Substitutions in a helical minibinder against a HipA N-terminal subdomain

The starting design was an 80-residue helical minibinder that lay with its second helix across a largely nonpolar surface of the target, a HipA N-terminal subdomain 1 domain-containing protein from Pirellulaceae. All structures and outcomes described here were computed, so every statement about binding is a prediction.

Target sequence: MLDKVLRYLRGVSSGRGTEGIDRSNDAEFVLVLGRLPMLILSRNPQGWTMRYTEAFKKQSRIAPLVPFPDVNKIYRSPELWPFFSVRIPSIARPEVQRTVREEHLDYDDVAAMLRRFGRKSIADPFELRPTAHSNELIGAS

Starting design: SPLSPKEIKTIKRINRMLRETRKALKKLLKRKDNKKAQVYLQNLQSWKQAFEVLGVDDEKLKRRLKKDYRAVMKLVKDNQ

Computed backbone of the complex, before any changes:
């Protein structure tokens, strides 16, 4: 039952047109601590990428995150890293099911789940903010 | 210098989050969920660093974090 509802919600929420290039799943987030942007997390058709911001690289009070020790590296993975995915609540929770149903969300759309539920987490002191950049694909060639 | 109302509100929120984080860590330790315990362990280090960046210097809270960090590290090592 829930799986069917999620599939239906996926179809309803995908009304944004594309120009022959599937960019509907693209998303971008910034992880912040107070006013310090730490990293940019992006979803694209090939999976996920993450890189530290220049602001983070210029400071020395906060060490790199343990799973991402190299501040100059662009990290890539077909699946979202556990550091981020713990922010998504279990679909077994009734309040999560209700929100997903009422807002027509797709629980299998990890970026959508991060956008809706992942801003704050008890797992860490950071805030994961969606960025306006992820909502605009202008000048497609 | 004295903390602004906004900074006080932020500190109170962070203290609440830390208490909930410790509760979650205790559950993870009890269930021996090593994958999630490792994520929370990594994030305990971030909590200490966050207080330094935000200028919060609460030694009691730091000691609580250090204690929970050691407990998670022991659980992870004992299950490897």
């Amino acid at each position: 039952m829930l799986d069917k509802v999620l599939r239906y919600l996926r179809g309803v929420s995908s009304g944004r047109g594309t120009e022959g290039i599937d960019r509907s799943n693209d998303a971008e987030f910034v992880l912040v601590l107070g006013r310090l942007p730490m990293l940019i997390l992006s979803r694209n058709p090939q999976g996920w990428t993450m890189r530290y911001t220049e602001a983070f690289k210029k400071q020395s009070r906060i060490a790199p995150l343990v799973p991402f020790p190299d501040v100059n590296k662009i990290y890539r993975s077909p699946e979202l890293w556990p550091f981020f995915s713990v922010r998504i609540p279990s679909i077994a929770r009734p309040e999560v099911q209700r929100t997903v149903r009422e807002e027509h969300l797709d629980y299998d759309d990890v970026a959508a789940m991060l956008r809706r539920f992942g801003r704050k987490s008890i797992a860490d002191p950071f805030e994961l903010r969606p960025t306006a950049h992820s909502n605009e694909l202008i000048g497609a060639s | 210098s004295p903390l602004s109302p906004k900074e006080i509100k932020t500190i109170k929120r962070i203290n609440r989050m830390l208490r909930e984080t410790r509760k979650a860590l205790k559950k993870l330790l009890k269930r021996k969920d090593n994958k999630k315990a490792q994520v929370y362990l990594q994030n305990l280090q971030s909590w200490k660093q966050a207080f330094e960046v935000l200028g919060v210097d609460d030694e009691k809270l730091k000691r609580r974090l250090k204690k929970d960090y050691r407990a998670v590290m022991k659980l992870v090592k004992d299950n490897q």

One end of the binder's second helix rested on target P82, F83 and V86, its middle on the target loop from I122 to F126, and its other end on target L33 and R61 to A63. The first helix met target I122, while the third lay outside the interface. Each design was built on the running best and compared with it.

The first design combined V39L, Q42V, S46R and A50V in the second helix. V39 had touched target P82 and V86, Q42 target V66, S46 target P125 and F126, and A50 target L33 and P125. It ranked lower and was set aside. No reliable bound arrangement emerged. Added bulk may have crowded the interface, but no single substitution could be blamed.

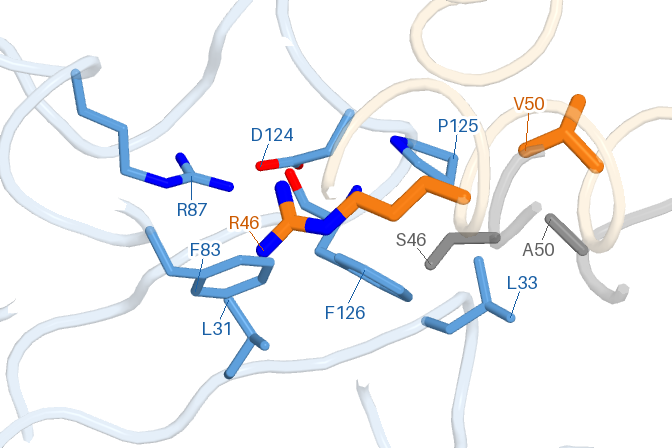
S46R and A50V are shown near target L33, F83, P125 and F126, with old side chains in gray, new ones in orange and target residues in blue. Dashes in these pictures mark polar contacts in a single prediction; a bond that most other predictions lack is treated as absent in the text.

T21N replaced a first-helix threonine that hydrogen-bonded to the backbone of target I122. The design was a better predicted binder and became the running best. N21 only grazed target A123, while binder Q42 gained a hydrogen bond to the backbone of target V66. Binder N43 and E52 lost hydrogen bonds, but binder R13 no longer sat near the like charge of target K120. The benefit may have come from this wider adjustment.

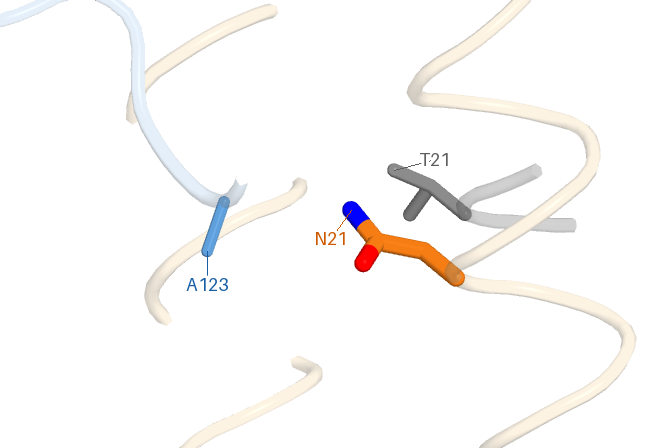
T21N is shown beside target A123.

A50H put an imidazole ring where a second-helix alanine had nestled against target L33 and P125. This substitution was expected to hurt and was dropped. The binder could not be placed with confidence, plausibly because the space suited a methyl group better than a bulky, polar ring.

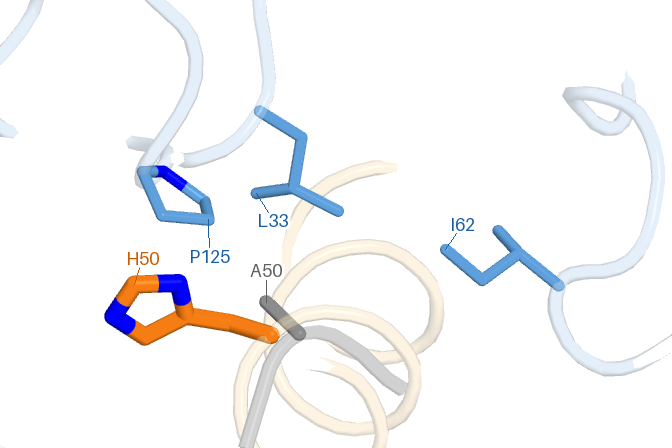
A50H is shown with target L33, I62 and P125.

In the first helix, M17A shortened a methionine lying against target A123. The design ranked higher, and A17 was carried forward. Alanine kept that contact, binder R16 now reached target I122, and binder N21 hydrogen-bonded to the backbone of target A123. Removing the long side chain probably let the helix settle against the loop.

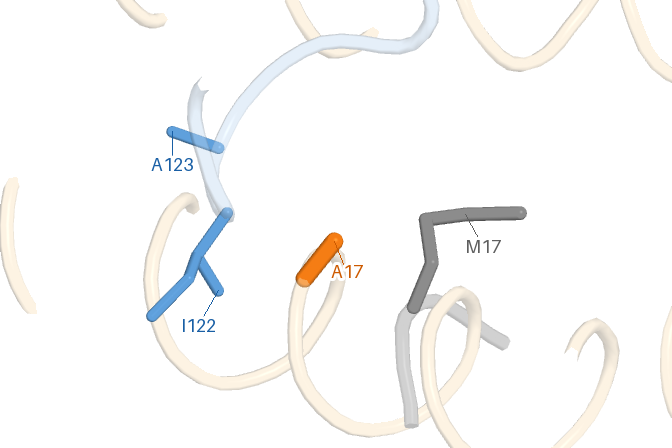
M17A is shown with target I122 and A123.

V39A, A50G, E52F and D78S were then made together. V39 had rested on target P82, F83 and V86, and A50 on target L33 and P125. E52 had brushed target R61, and D78, in the third helix, had no lasting target contact. The result was a much poorer predicted binder and was discarded. Its placement was uncertain. Lost nonpolar packing and a helix-weakening glycine were possible causes, though neither was isolated.

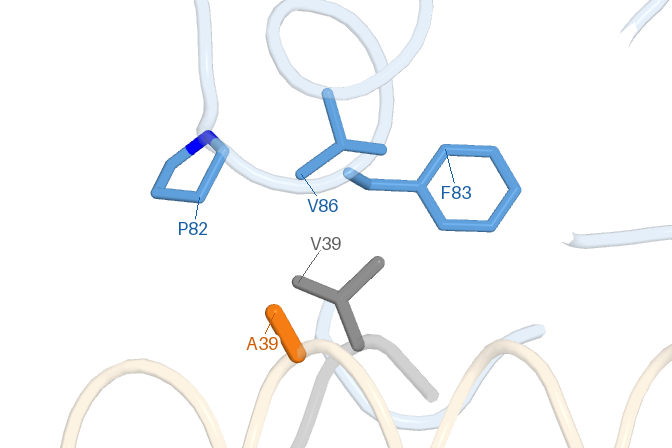
V39A is shown with target P82, F83 and V86.

V39I added a single carbon to the valine seated on target P82, F83 and V86. The design ranked far lower, so valine stayed. No dependable complex was obtained. Since both residues are nonpolar and branched, the result suggested a tight limit on size here.

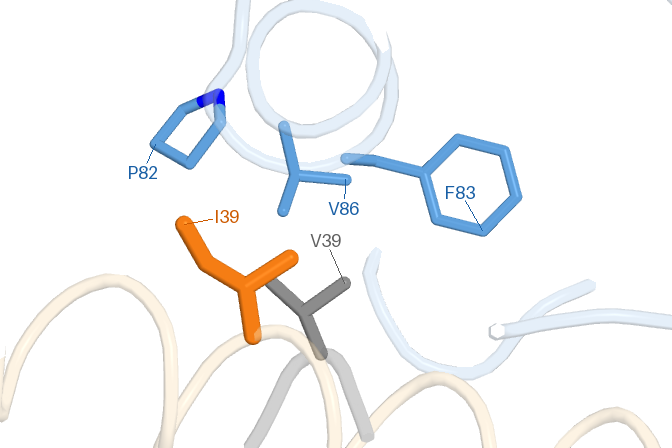
V39I is shown against target P82, F83 and V86.

N21L exchanged the asparagine that touched target A123, and hydrogen-bonded to its backbone, for a nonpolar residue. It was expected to hurt and was not kept. Leucine, unable to make that bond, only skimmed target I122 and A123. The binder shifted, gaining some contacts but losing those of R16 with target I122, A17 with target A123 and V39 with target F83. A small polar group appeared better suited to this stretch of backbone.

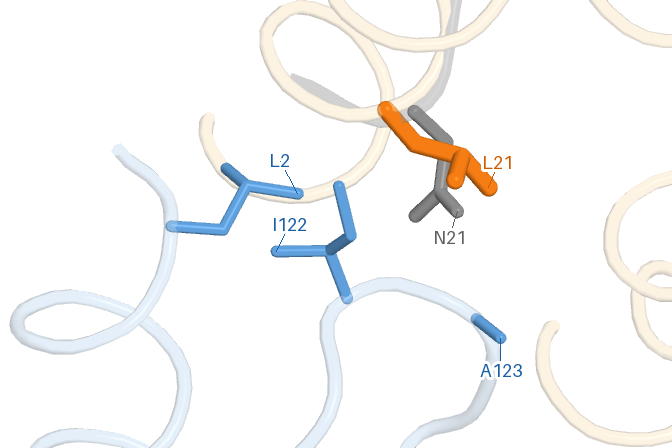
N21L is shown with target L2, I122 and A123.

Q49I altered a second-helix glutamine that was then in light contact with target I62 and A63. This design was a poorer predicted binder, and glutamine was retained. Isoleucine packed against target L33 and I62, but binder A17 lost touch with target A123. The new nonpolar packing may have come at the cost of the fit elsewhere.

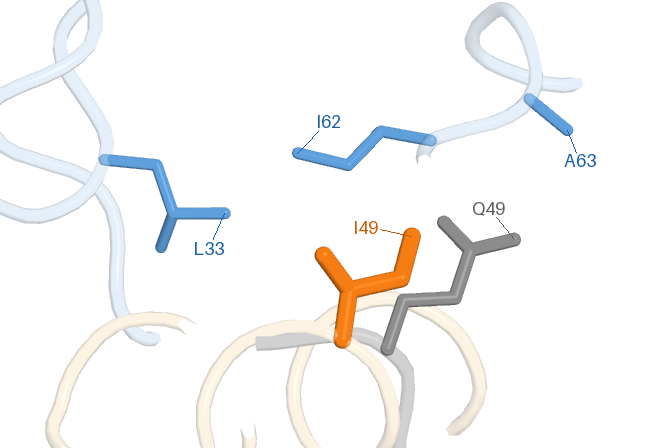
Q49I is shown with target L33, I62 and A63.

S46N modestly enlarged the serine facing target P125 and F126. It was expected to help and joined the running best. Asparagine kept both partners, and binder Y40 and W47 came against target A123. Binder N21 and Q42 lost their hydrogen bonds to the target backbone, and Q42 left target L65. Better seating on the loop around target A123 may have outweighed these losses.

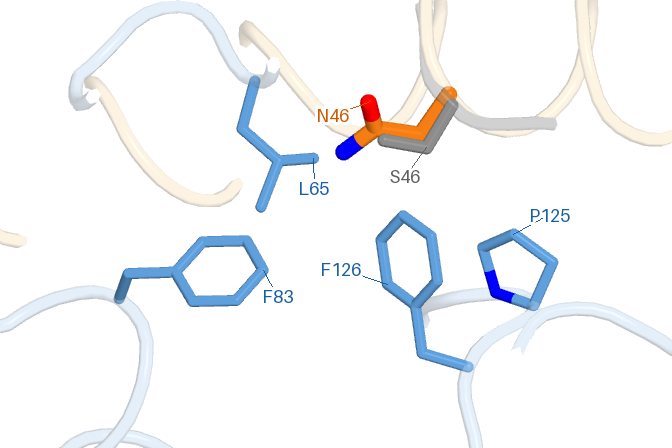
S46N is shown with target L65, F83, P125 and F126.

N21H was made at a point when the asparagine had only marginal contact with target A123. The design ranked far lower and was rejected. It gave no trustworthy bound structure. Taken with the leucine result, this suggested that the position had little room for bulkier side chains, even polar ones.

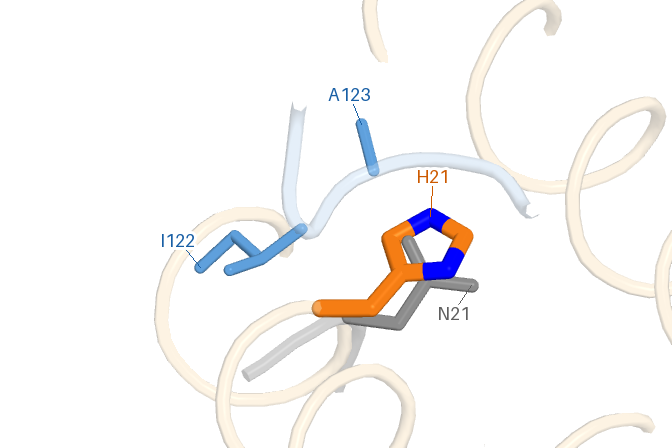
N21H is shown near target I122 and A123.

V53A trimmed a valine late in the second helix that lay on target L33 and I62. The substitution was expected to hurt considerably and was not adopted. The binder's position was no longer well defined, probably because alanine was too short to cover this nonpolar patch.

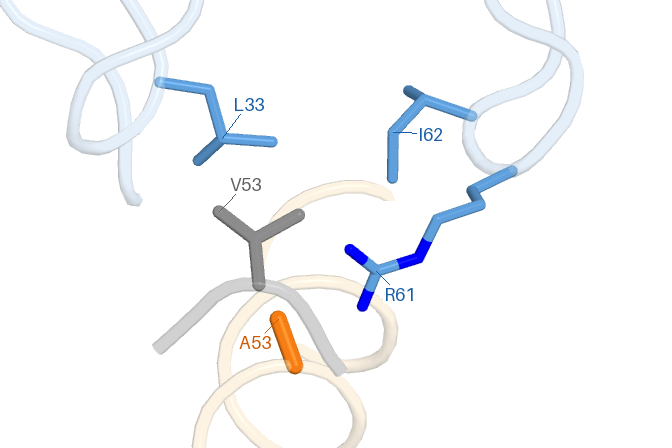
V53A is shown with target L33, R61 and I62.

R13H replaced a first-helix arginine that made glancing contact with target D124 and P125. A much poorer predicted binder resulted, and arginine remained. No convincing placement was found. The faint original contacts did not explain so large an effect, although a positive charge near target D124 may have mattered.

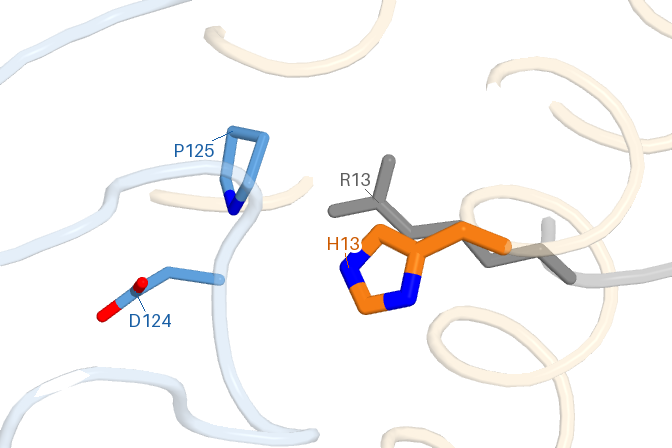
R13H is shown with target D124 and P125.

Q42N shortened by one methylene the glutamine resting on target V66. This design ranked higher and became the running best. Asparagine touched the same residue, so the contacts offered no clear explanation, though a shorter side chain has less flexibility to lose on binding.

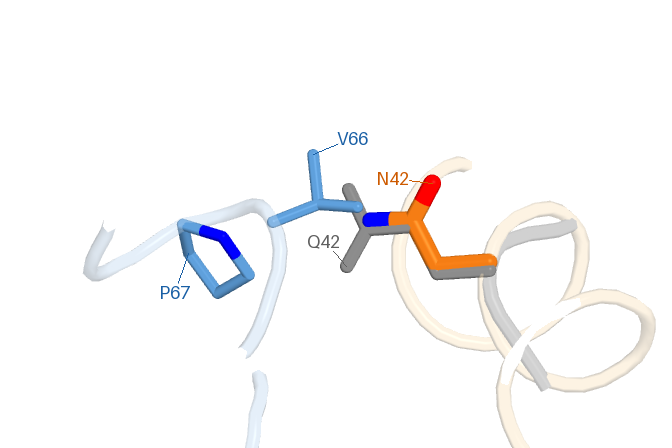
Q42N is shown beside target V66 and P67.

Another design grouped R22K, K35A, E52P and E59K. R22 in the first helix and E59 in the third had no persistent target contact, K35 grazed target P82, and E52 by then formed a salt bridge with target R61. The combination was expected to help, and all four were kept. K22 and K59 stayed clear of the target, A35 still grazed target P82, and P52 only brushed target R61. The salt bridge therefore seemed dispensable, but the gain could not be assigned to any one substitution.

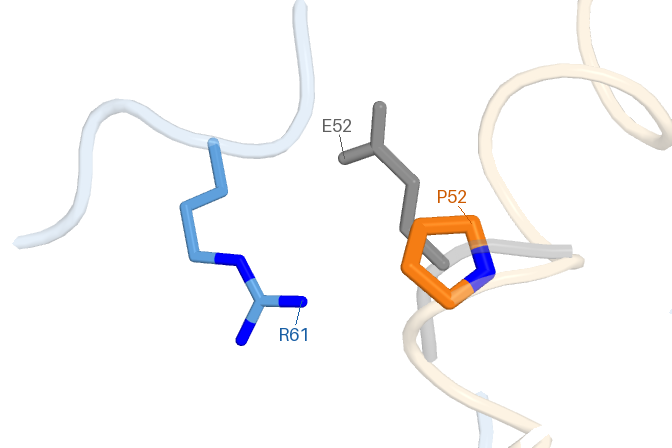
E52P is shown next to target R61.

N46F introduced an aromatic ring in place of the asparagine against target P125 and F126. The design ranked far lower and was abandoned. Phenylalanine kept those partners and also reached target I62, A63, P64 and L65. However, binder Y40 left target V86, Q49 left target A63, and W47 lost a hydrogen bond to the backbone of target A123. Binder N21 and Y40 engaged target I122, and R13 again approached target K120. The ring apparently pushed its neighbors out of their preferred positions.

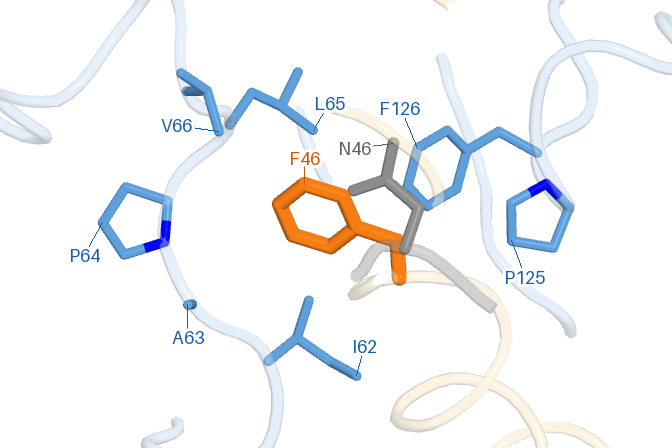
N46F is shown among target I62 to V66, P125 and F126.

N42D and L44F were paired in the second helix, where N42 lay on target V66 and L44 made no regular contact with the target. The pair gave a better predicted binder and was carried forward. D42 still touched target V66, and F44 remained off the interface. A change in charge or in the binder's own packing could have been responsible, but the two were not separated.

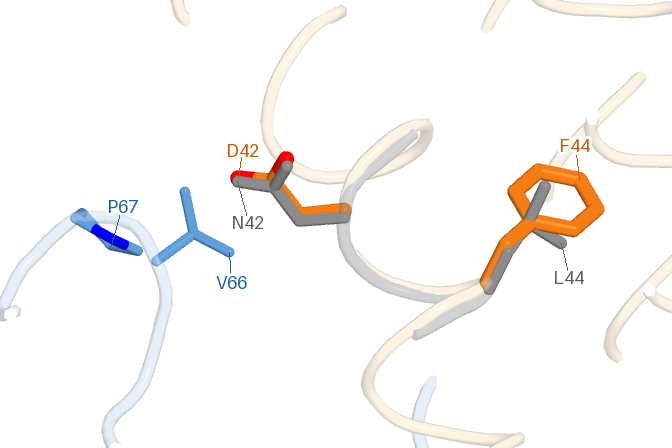
N42D and L44F are shown with target V66 and P67.

N46L placed a nonpolar residue of similar size at the asparagine contacting target P125 and F126. It ranked lower, and N46 was retained. Leucine lay on target L65 and F126 but no longer on P125. Binder R16 lost target I122, N21 moved its hydrogen bond from the backbone of target A123 to that of I122, and Y40 also met target I122. As with phenylalanine, binder R13 neared target K120, suggesting that greasy side chains here disturbed the binder's alignment on the loop.

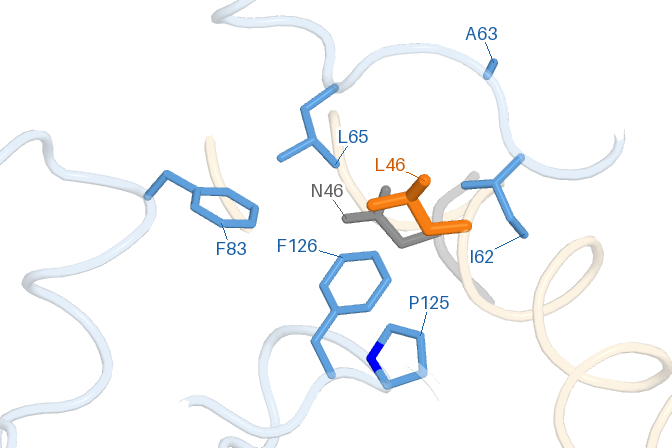
N46L is shown with target I62, A63, L65, F83, P125 and F126.

The best design overall was the one produced by adding N42D and L44F. It ranked far higher than the start, had a confidently modeled interface, and carried M17A, T21N, R22K, K35A, Q42D, L44F, S46N, E52P and E59K.

Final design: SPLSPKEIKTIKRINRALRENKKALKKLLKRKDNAKAQVYLDNFQNWKQAFPVLGVDDKKLKRRLKKDYRAVMKLVKDNQ

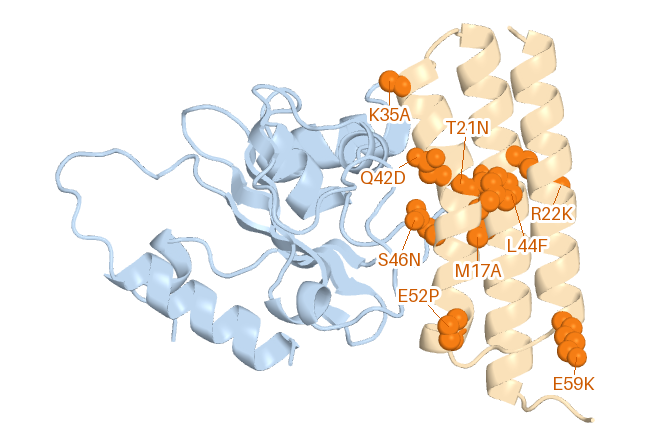
The final complex is shown with the target in pale blue, the binder in pale orange and side chains that differ from the start as orange spheres.

The predictions favored a close fit around the target loop from I122 to F126. Binder N21, N43 and W47 hydrogen-bonded to the backbone of target A123, R16 and E20 lay against target I122, Y40 bridged target V86 and A123, and N46 and A50 met target P125. On either side, compact nonpolar residues were preferred, with binder V39 on target P82, F83 and V86 and binder V53 on target L33. The favored choices also included alanine at binder positions 17 and 50, asparagine at 21 and 46, a short polar side chain at 42, arginine at 13, and glutamine at 49, which hydrogen-bonded to the backbone of target A63. The predictions argued against added bulk at binder positions 21, 39 and 50, a smaller residue at 53, and large nonpolar side chains at 46 or isoleucine at 49, even where these reached more of the target.